A lone phenylalanine is the only aromatic residue in the site, a mostly helical patch of charged side chains and small alanines. The target is a bacterial hemerythrin domain-containing protein, and the binder is a nanobody, numbered sequentially along its chain. No experiment backs the structures or outcomes here; all are predictions.

Target sequence: MDHPASEAKVVEVKRVTRLHCLTSDHHHALVLSRRIREVAARGRLDSALCADATRRYETELSPHFAVEEDELLPALRGGGRQDLVDRTLGEHAAIRASLAEAEAGDLRALEQFGVLLEAHVRFEEGELFPACEAIVGDEVLARVAHRAPKGKAPRY

Starting nanobody: QVQLVESGGGLVQPGGSLRLSCVDSRSISSLDFLNWYRQAPGKERELVAALYLGRITYYADSVKGRFTISRDNAKNTVYLQMRDLKPEDTAVYYCNLYDVDLGRDTPWGQGTQVTVSS

Co-folded model of the target and the binder:
């Protein structure tokens, strides 16, 4: 009658309340990136979509990157994961550069922005955030939760 | 498992140049992220340069202006041109490819040793 389920599976970790606002942003980013890639596949990228991507970057992605860069990455570097820090910074820089080129009129760079953004979200969810949950202290995670965008309506 | 093969390392004096090569038997795609990392003894592996989607480059601050990443599509080869080498560039250098659509990195190879010594 001894069932060890409570030892192996049961401890419910309140893991992601402190990171939930960041992972919530990822759904909206994926919707945007997939829309851009689908429109690109049909050859119909235009300046209106670029303007929408710019607006979403300014209101959603730029603050999201700032919280990661200011709070998570320094703690992760101190915890011995320079590789993840470097990858995050490189991908953020590439996303910024591709959008800047798209704003300057290169709509093929808008497709690259969509590709980069989708890959980056997968990296953050698959590798970066799990490492943060394992390594980054509760005080830093609490600051992330405080700084992350709050009370935002669902993205349309 | 077959990995990317790095070559071109060696012993060089400060101020010298080397060009590292990275060859993959698979075709390198326009959707790949191509990376050069290095690891000095007793230190963590660090990203020094990346080429995203065949166009967008990233360089670590420590190597900006001295290192250039590029690729030759016809040869399926990625290069790291290193100029004005310094003792702190001494490391084993590794290349890595991430396929965006498959969501996979290549395994780490053996790397190529660069030693900058007077």
């Amino acid at each position: 009658m001894d069932h060890p389920a409570s030892e192996a599976k049961v401890v419910e970790v309140k893991r992601v309340t402190r990171l939930h606002c960041l992972t919530s942003d990822h759904h909206h980013a994926l919707v945007l990136s997939r829309r851009i890639r689908e429109v690109a596949a049909r050859g119909r990228l235009d300046s209106a979509l670029c303007a929408d991507a710019t607006r979403r970057y300014e209101t959603e992605l730029s603050p999201h990157f700032a919280v990661e860069e200011d709070e998570l990455l320094p703690a992760l570097r101190g915890g011995g994961r320079q590789d993840l820090v470097d990858r995050t910074l490189g991908e953020h820089a590439a996303i910024r550069a591709s959008l800047a080129e798209a704003e300057a009129g290169d709509l093929r760079a808008l497709e690259q922005f969509g590709v980069l953004l989708e890959a980056h979200v997968r990296f953050e969810e698959g590798e970066l955030f799990p490492a943060c949950e394992a390594i980054v202290g509760d005080e830093v995670l609490a600051r992330v939760a405080h700084r992350a965008p709050k009370g935002k309506a669902p993205r349309y | 498992q077959v990995q990317l093969v790095e070559s071109g390392g060696g012993l060089v004096q400060p101020g010298g140049s080397l060009r590292l090569s990275c060859v993959d038997s698979r075709s390198i795609s326009s959707l790949d992220f191509l990376n050069w990392y290095r690891q000095a003894p007793g230190k963590e592996r660090e990203l020094v340069a990346a080429l995203y989607l065949g166009r967008i480059t990233y360089y670590a601050d420590s190597v900006k202006g001295r290192f250039t990443i590029s690729r030759d599509n016809a040869k399926n080869t990625v290069y790291l041109q290193m100029r004005d080498l310094k003792p702190e560039d001494t490391a084993v250098y590794y290349c890595n490819l991430y396929d965006v659509d498959l969501g996979r990195d290549t395994p780490w190879g053996q790397g190529t040793q660069v030693t900058v010594s007077s």

Every edit is to the nanobody, and each trial builds on the best design so far, the incumbent.

## Swapping side chains at 56, 58 and 105

What happens with Ile56 to Lys, Tyr58 to Arg and Asp105 to Glu? The variant scores far below the incumbent and has no reliable pose. In CDR2, Ile56 rests against the target's Ala94 and Ser98, and Tyr58 against its Gly90 and Ala93. In CDR3, Asp105 forms a salt bridge with target Arg87. Long, charged side chains may suit those small residues poorly, but no single edit can be blamed.

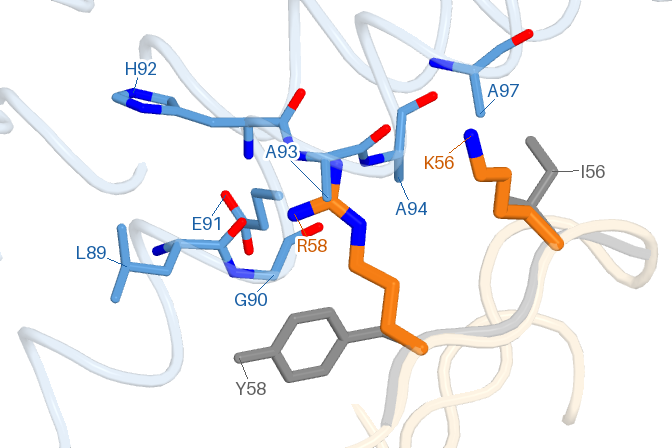
Ile56 to Lys and Tyr58 to Arg, laid onto the earlier pose near target Gly90, Ala93 and Ala94, with old side chains gray, new ones orange and target residues blue. Throughout, dashed lines are the polar contacts of just the one model drawn; only those that persist from model to model count as bonds in the text.

## Proline at 101

How does Asp101 to Pro fare? Predicted binding is weaker, and the pose becomes uncertain. This CDR3 aspartate pairs with the target's Arg37. Proline removes the charge and restricts the backbone, and either could matter.

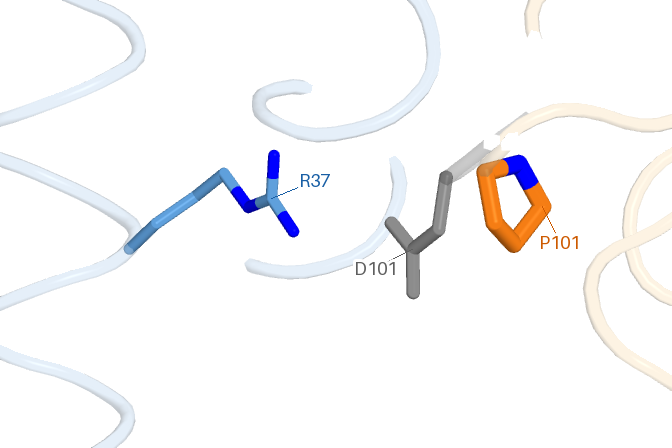
Asp101 to Pro beside target Arg37.

## Rearranging the rings

What about Phe33 to Leu, Leu53 to Tyr and Tyr98 to Ser? The combination is far inferior by the score, with no dependable placement. Phe33, in CDR1, lies against target Glu91, Leu116 and Ala119, and Leu53, in CDR2, against target Gln112, Val115 and Leu116. Tyr98, in CDR3, only grazes the target. Reshaping two neighboring, largely hydrophobic contacts plausibly spoils the fit.

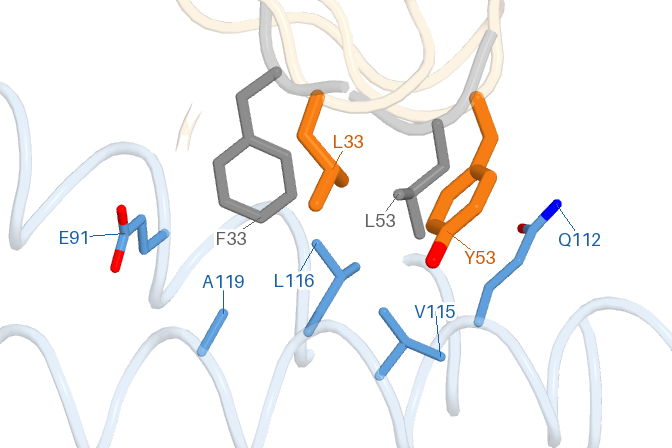
Leu53 to Tyr and Phe33 to Leu near target Val115, Leu116 and Ala119.

## Methionine at 53

Does Leu53 to Met change much? It comes out far behind in the prediction, and the model cannot settle on a pose. Methionine is still hydrophobic, so the target's Val115 and Leu116 may need leucine's compact, branched shape.

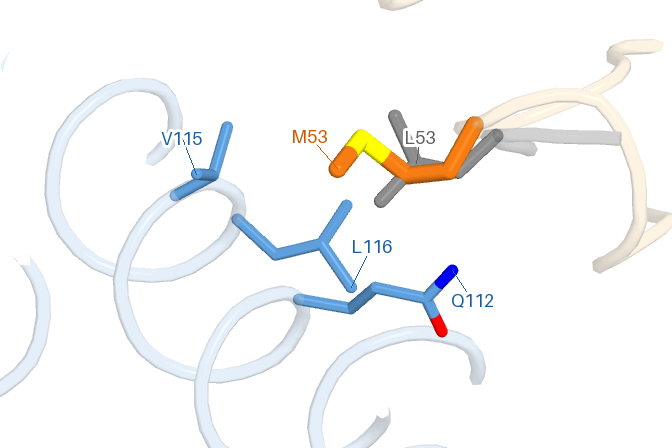
Leu53 to Met beside target Gln112, Val115 and Leu116.

## An edit in each loop

Where do Leu31 to Gly, Leu53 to Arg and Asp101 to Leu lead? The design scores far below the incumbent and lacks a trustworthy pose. It gives up CDR1's faint contact with target Val115, brings charge to the hydrophobic spot under Leu53 and removes the partner of target Arg37. Any of these could contribute.

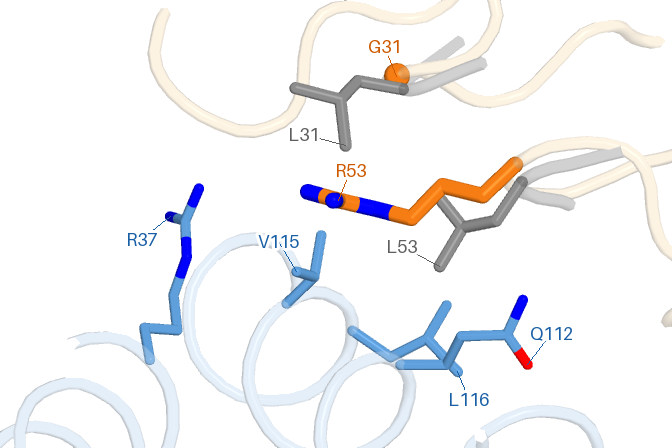
Leu53 to Arg and Leu31 to Gly, laid onto the earlier pose, with target Arg37, Gln112, Val115 and Leu116.

## Two asparagines and a phenylalanine

And Arg55 to Asn, Tyr58 to Phe and Val100 to Asn? Predicted binding is much weaker, with the placement in doubt. Arg55, in CDR2, forms salt bridges with target Glu101 and Asp106, which a short, neutral asparagine cannot make. Val100, in CDR3, also covers target Val115 and Ala119, so the lost charge is only one suspect.

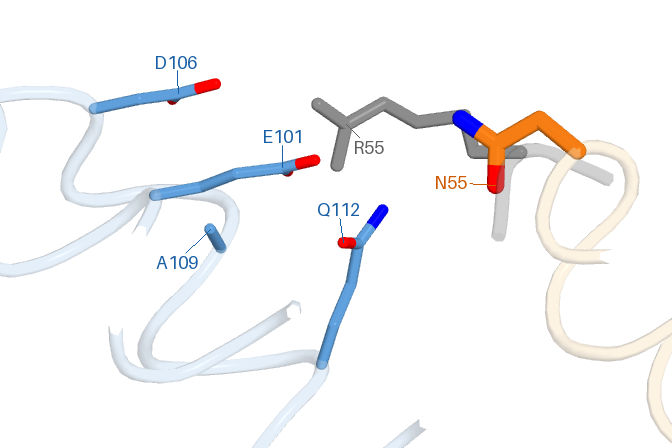
Arg55 to Asn near target Glu101, Asp106 and Gln112.

## A hydroxyl at 33

What does Phe33 to Tyr do? The variant falls far behind in the prediction and yields no reliable pose. The original ring sits against target Glu91, Leu116 and Ala119, where there may be no room or suitable partner for an added hydroxyl.

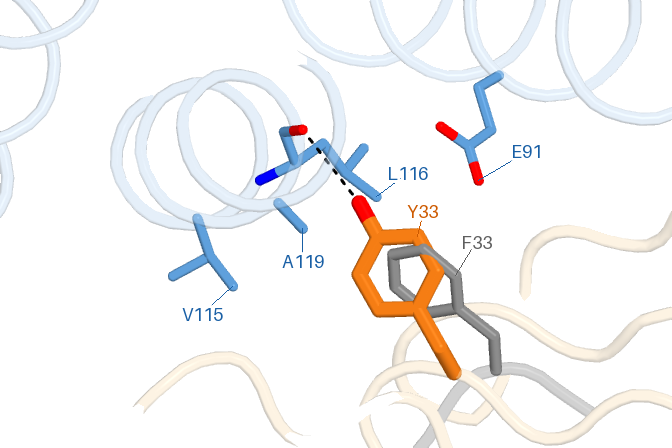
Phe33 to Tyr among target Glu91, Val115, Leu116 and Ala119.

## Changes at 31, 52 and 98

How do Leu31 to Pro, Tyr52 to Phe and Tyr98 to Val compare? Together they are far inferior by the score, and the pose is unresolved. Tyr52, in CDR2, covers target Gly90, Ala94 and Leu116, while the other two residues make only glancing contact. Phenylalanine keeps the ring, so the contacts offer no clear explanation.

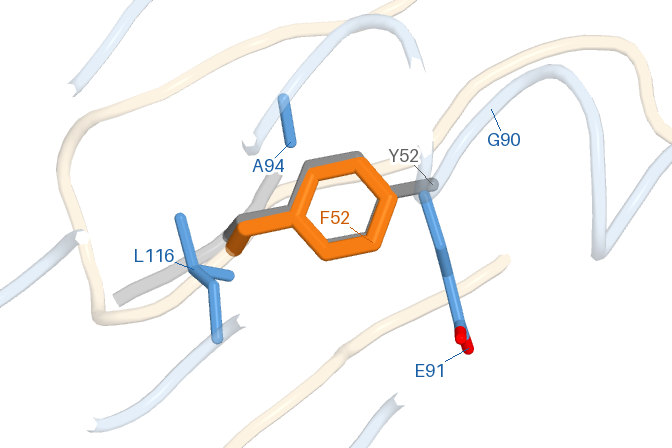
Tyr52 to Phe near target Gly90, Ala94 and Leu116.

## Glycine at 52

What follows from Tyr52 to Gly? It scores far below the incumbent, without a credible pose. Glycine has no side chain to cover the target's Ala94 and Leu116, and it may also loosen CDR2.

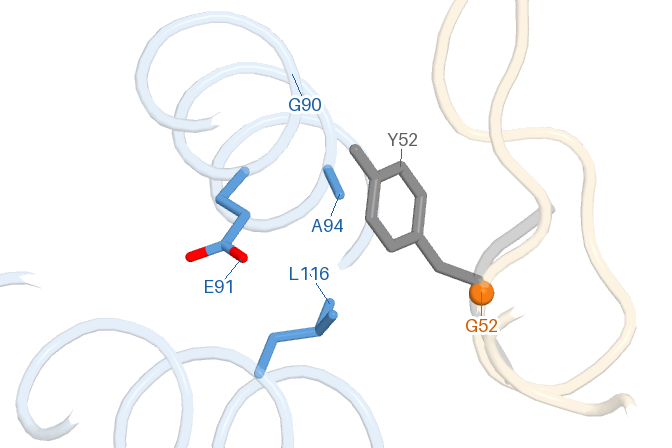
Tyr52 to Gly, laid onto the earlier pose, near target Gly90, Ala94 and Leu116.

## Serine at 54

What comes of Gly54 to Ser? Predicted binding is stronger, and this becomes the incumbent. Neither residue touches the target consistently, and the binder's Arg55 even loses its packing against target Gln112. Serine might steady CDR2, but the contacts do not explain the gain.

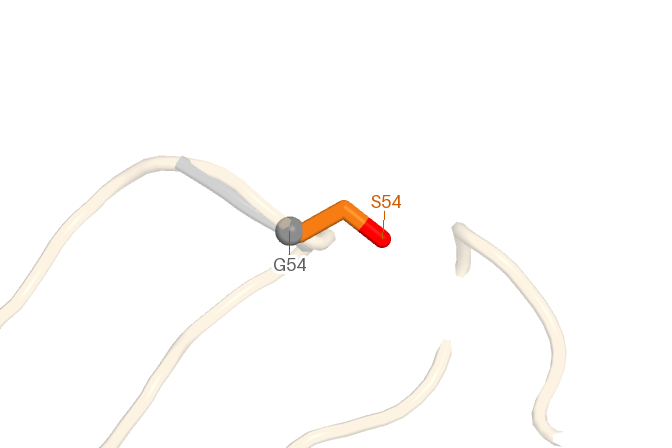
Gly54 to Ser, with no target residue close enough to be drawn.

## Tyrosine at 56

How does Ile56 to Tyr turn out? It scores far above the incumbent and is carried forward. Isoleucine, by now, touches target Ala94, Ser98 and Gln112. Tyrosine keeps these contacts, extends to target Ala97, Glu101 and Leu116, and hydrogen bonds with Glu101 and Gln112. The broad ring probably fills space left open over the small helix residues. Other contacts shift too, with the binder's Arg55 losing its hydrogen bond to Gln112.

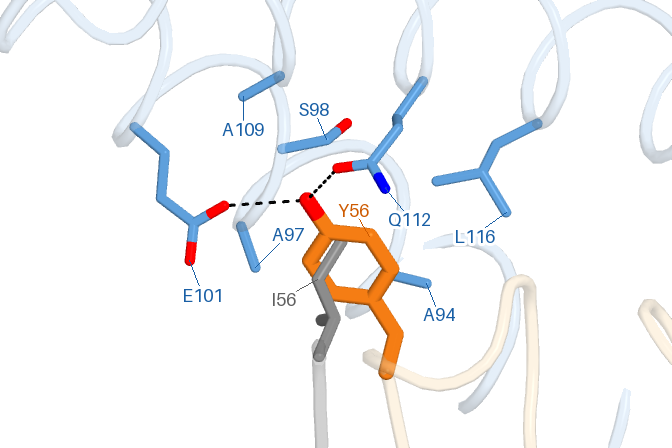
Ile56 to Tyr among target Ala94, Ala97, Ser98, Glu101, Gln112 and Leu116.

## Phenylalanine at 56

What is the effect of Tyr56 to Phe? It comes out behind in the prediction, so tyrosine stays. The ring keeps most of its packing but loses the hydrogen bonds to target Glu101 and Gln112. The binder's Arg55 regains its bond to Gln112, apparently without making up the difference.

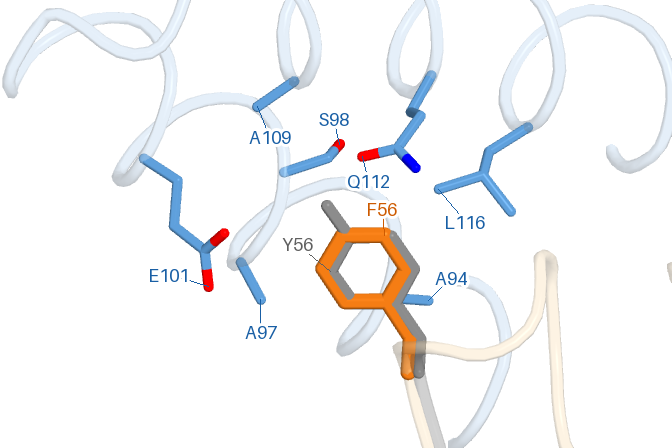
Tyr56 to Phe near target Ala97, Glu101 and Gln112.

## Changes at 33, 100 and 101

What about Phe33 to Asn, Val100 to Pro and Asp101 to Gly? The set is inferior by the score. Phe33 now lies against target Val115, Leu116 and Ala119, whereas asparagine only brushes the last two. Val100's contacts with target Glu118 and Ala119 fade, as does Asp101's faint one with target Arg122. The binder's Tyr98 also loses a hydrogen bond to the backbone of target Phe123. Thinner hydrophobic cover is a plausible cause.

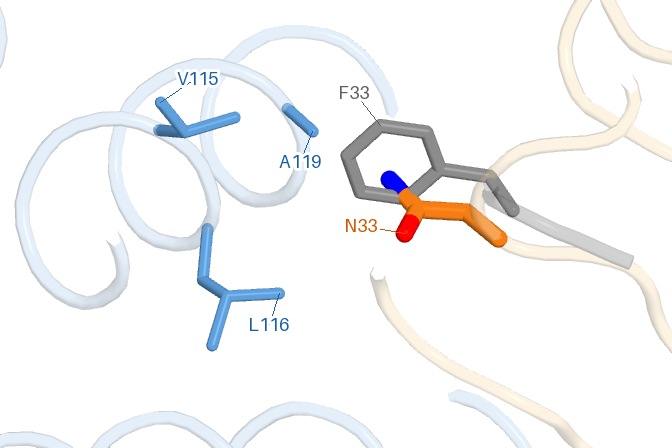
Phe33 to Asn beside target Val115, Leu116 and Ala119.

## Proline at 100

How does Val100 to Pro do alone? It scores about level with the incumbent and is not adopted. Proline keeps the contact with target Ala119 and gives up Glu118. This suggests that the previous trial's loss involved the edits at 33 or 101.

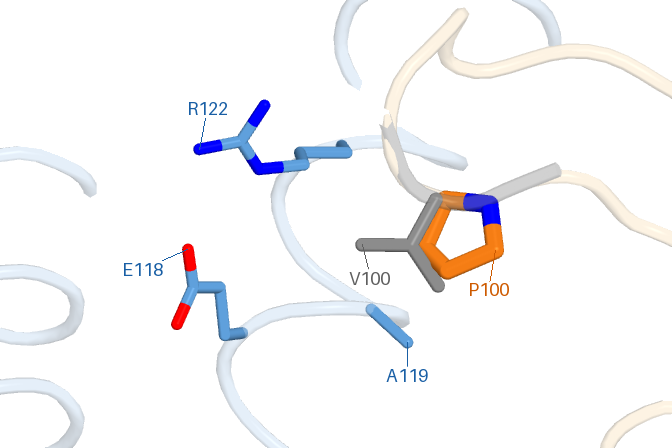
Val100 to Pro near target Glu118, Ala119 and Arg122.

## Histidine at 56

Where does Tyr56 to His land? Predicted binding is far weaker, and no dependable pose emerges. Histidine's smaller, more polar ring probably covers target Ala94, Ala97 and Leu116 less well than tyrosine or phenylalanine does.

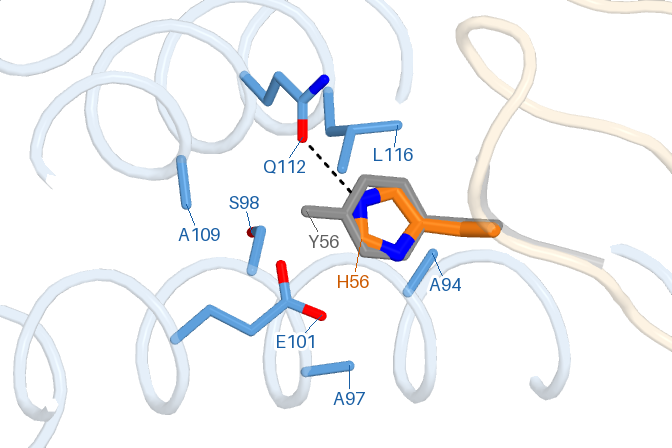
Tyr56 to His among target Ala94, Ala97, Glu101 and Leu116.

## Changes at 56, 100 and 105

What do Tyr56 to Phe, Val100 to Pro and Asp105 to Ser do together? The variant comes out ahead in the prediction, and all three edits are kept. Phe56 and Pro100 make the same contacts as when tried singly. Asp105 pairs with target Arg87 but also sits near the like-charged target Glu127, whereas serine hydrogen bonds with both. Since the other edits alone give a loss and a tie, relief of that repulsion is the likeliest explanation, though serine is never tested by itself.

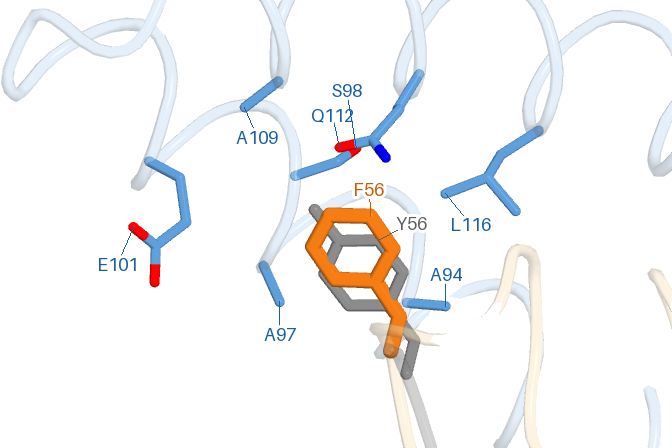
Tyr56 to Phe near target Ala94, Ala97, Ser98, Gln112 and Leu116.

## What the target wants

That last variant is the best overall. It carries Ser54, Phe56, Pro100 and Ser105, scores far above the start and has a confidently predicted interface.

Final nanobody: QVQLVESGGGLVQPGGSLRLSCVDSRSISSLDFLNWYRQAPGKERELVAALYLSRFTYYADSVKGRFTISRDNAKNTVYLQMRDLKPEDTAVYYCNLYDPDLGRSTPWGQGTQVTVSS

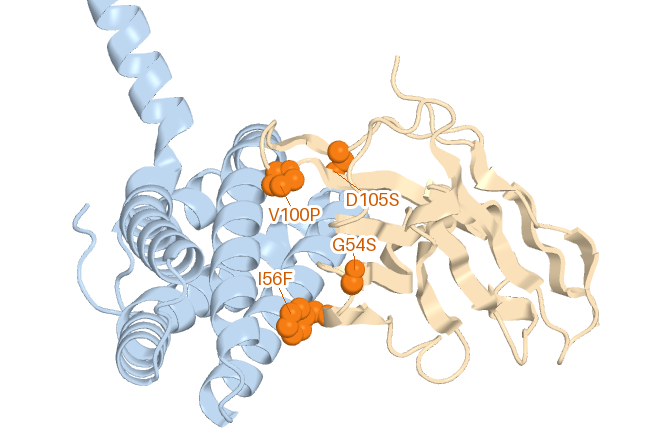
The final complex, with the target pale blue, the binder pale orange and side chains that differ from the start as orange spheres.

The predictions favor a hydrophobic center, with the binder's Phe33, Tyr52 and Leu53 over the target's Ala94, Val115, Leu116 and Ala119. Binder position 56 wants a large aromatic ring, with tyrosine ahead of phenylalanine in the direct comparison. Serine is preferred to glycine at 54, and 100 accepts valine or proline.

Around that center, the best model has the binder's Arg55 paired with target Glu101 and Asp106, and its Tyr98 against target Phe123. Framework residues Glu44, Arg45 and Leu47 hydrogen bond with target Gln82, Asp83 and Asp86. A small, neutral, polar side chain at binder position 105 appears to suit the mixed charges of target Arg87 and Glu127.

The predictions argue against histidine at binder position 56, glycine at 52 and proline at 101, and against even the mild swaps of Phe33 to Tyr and Leu53 to Met.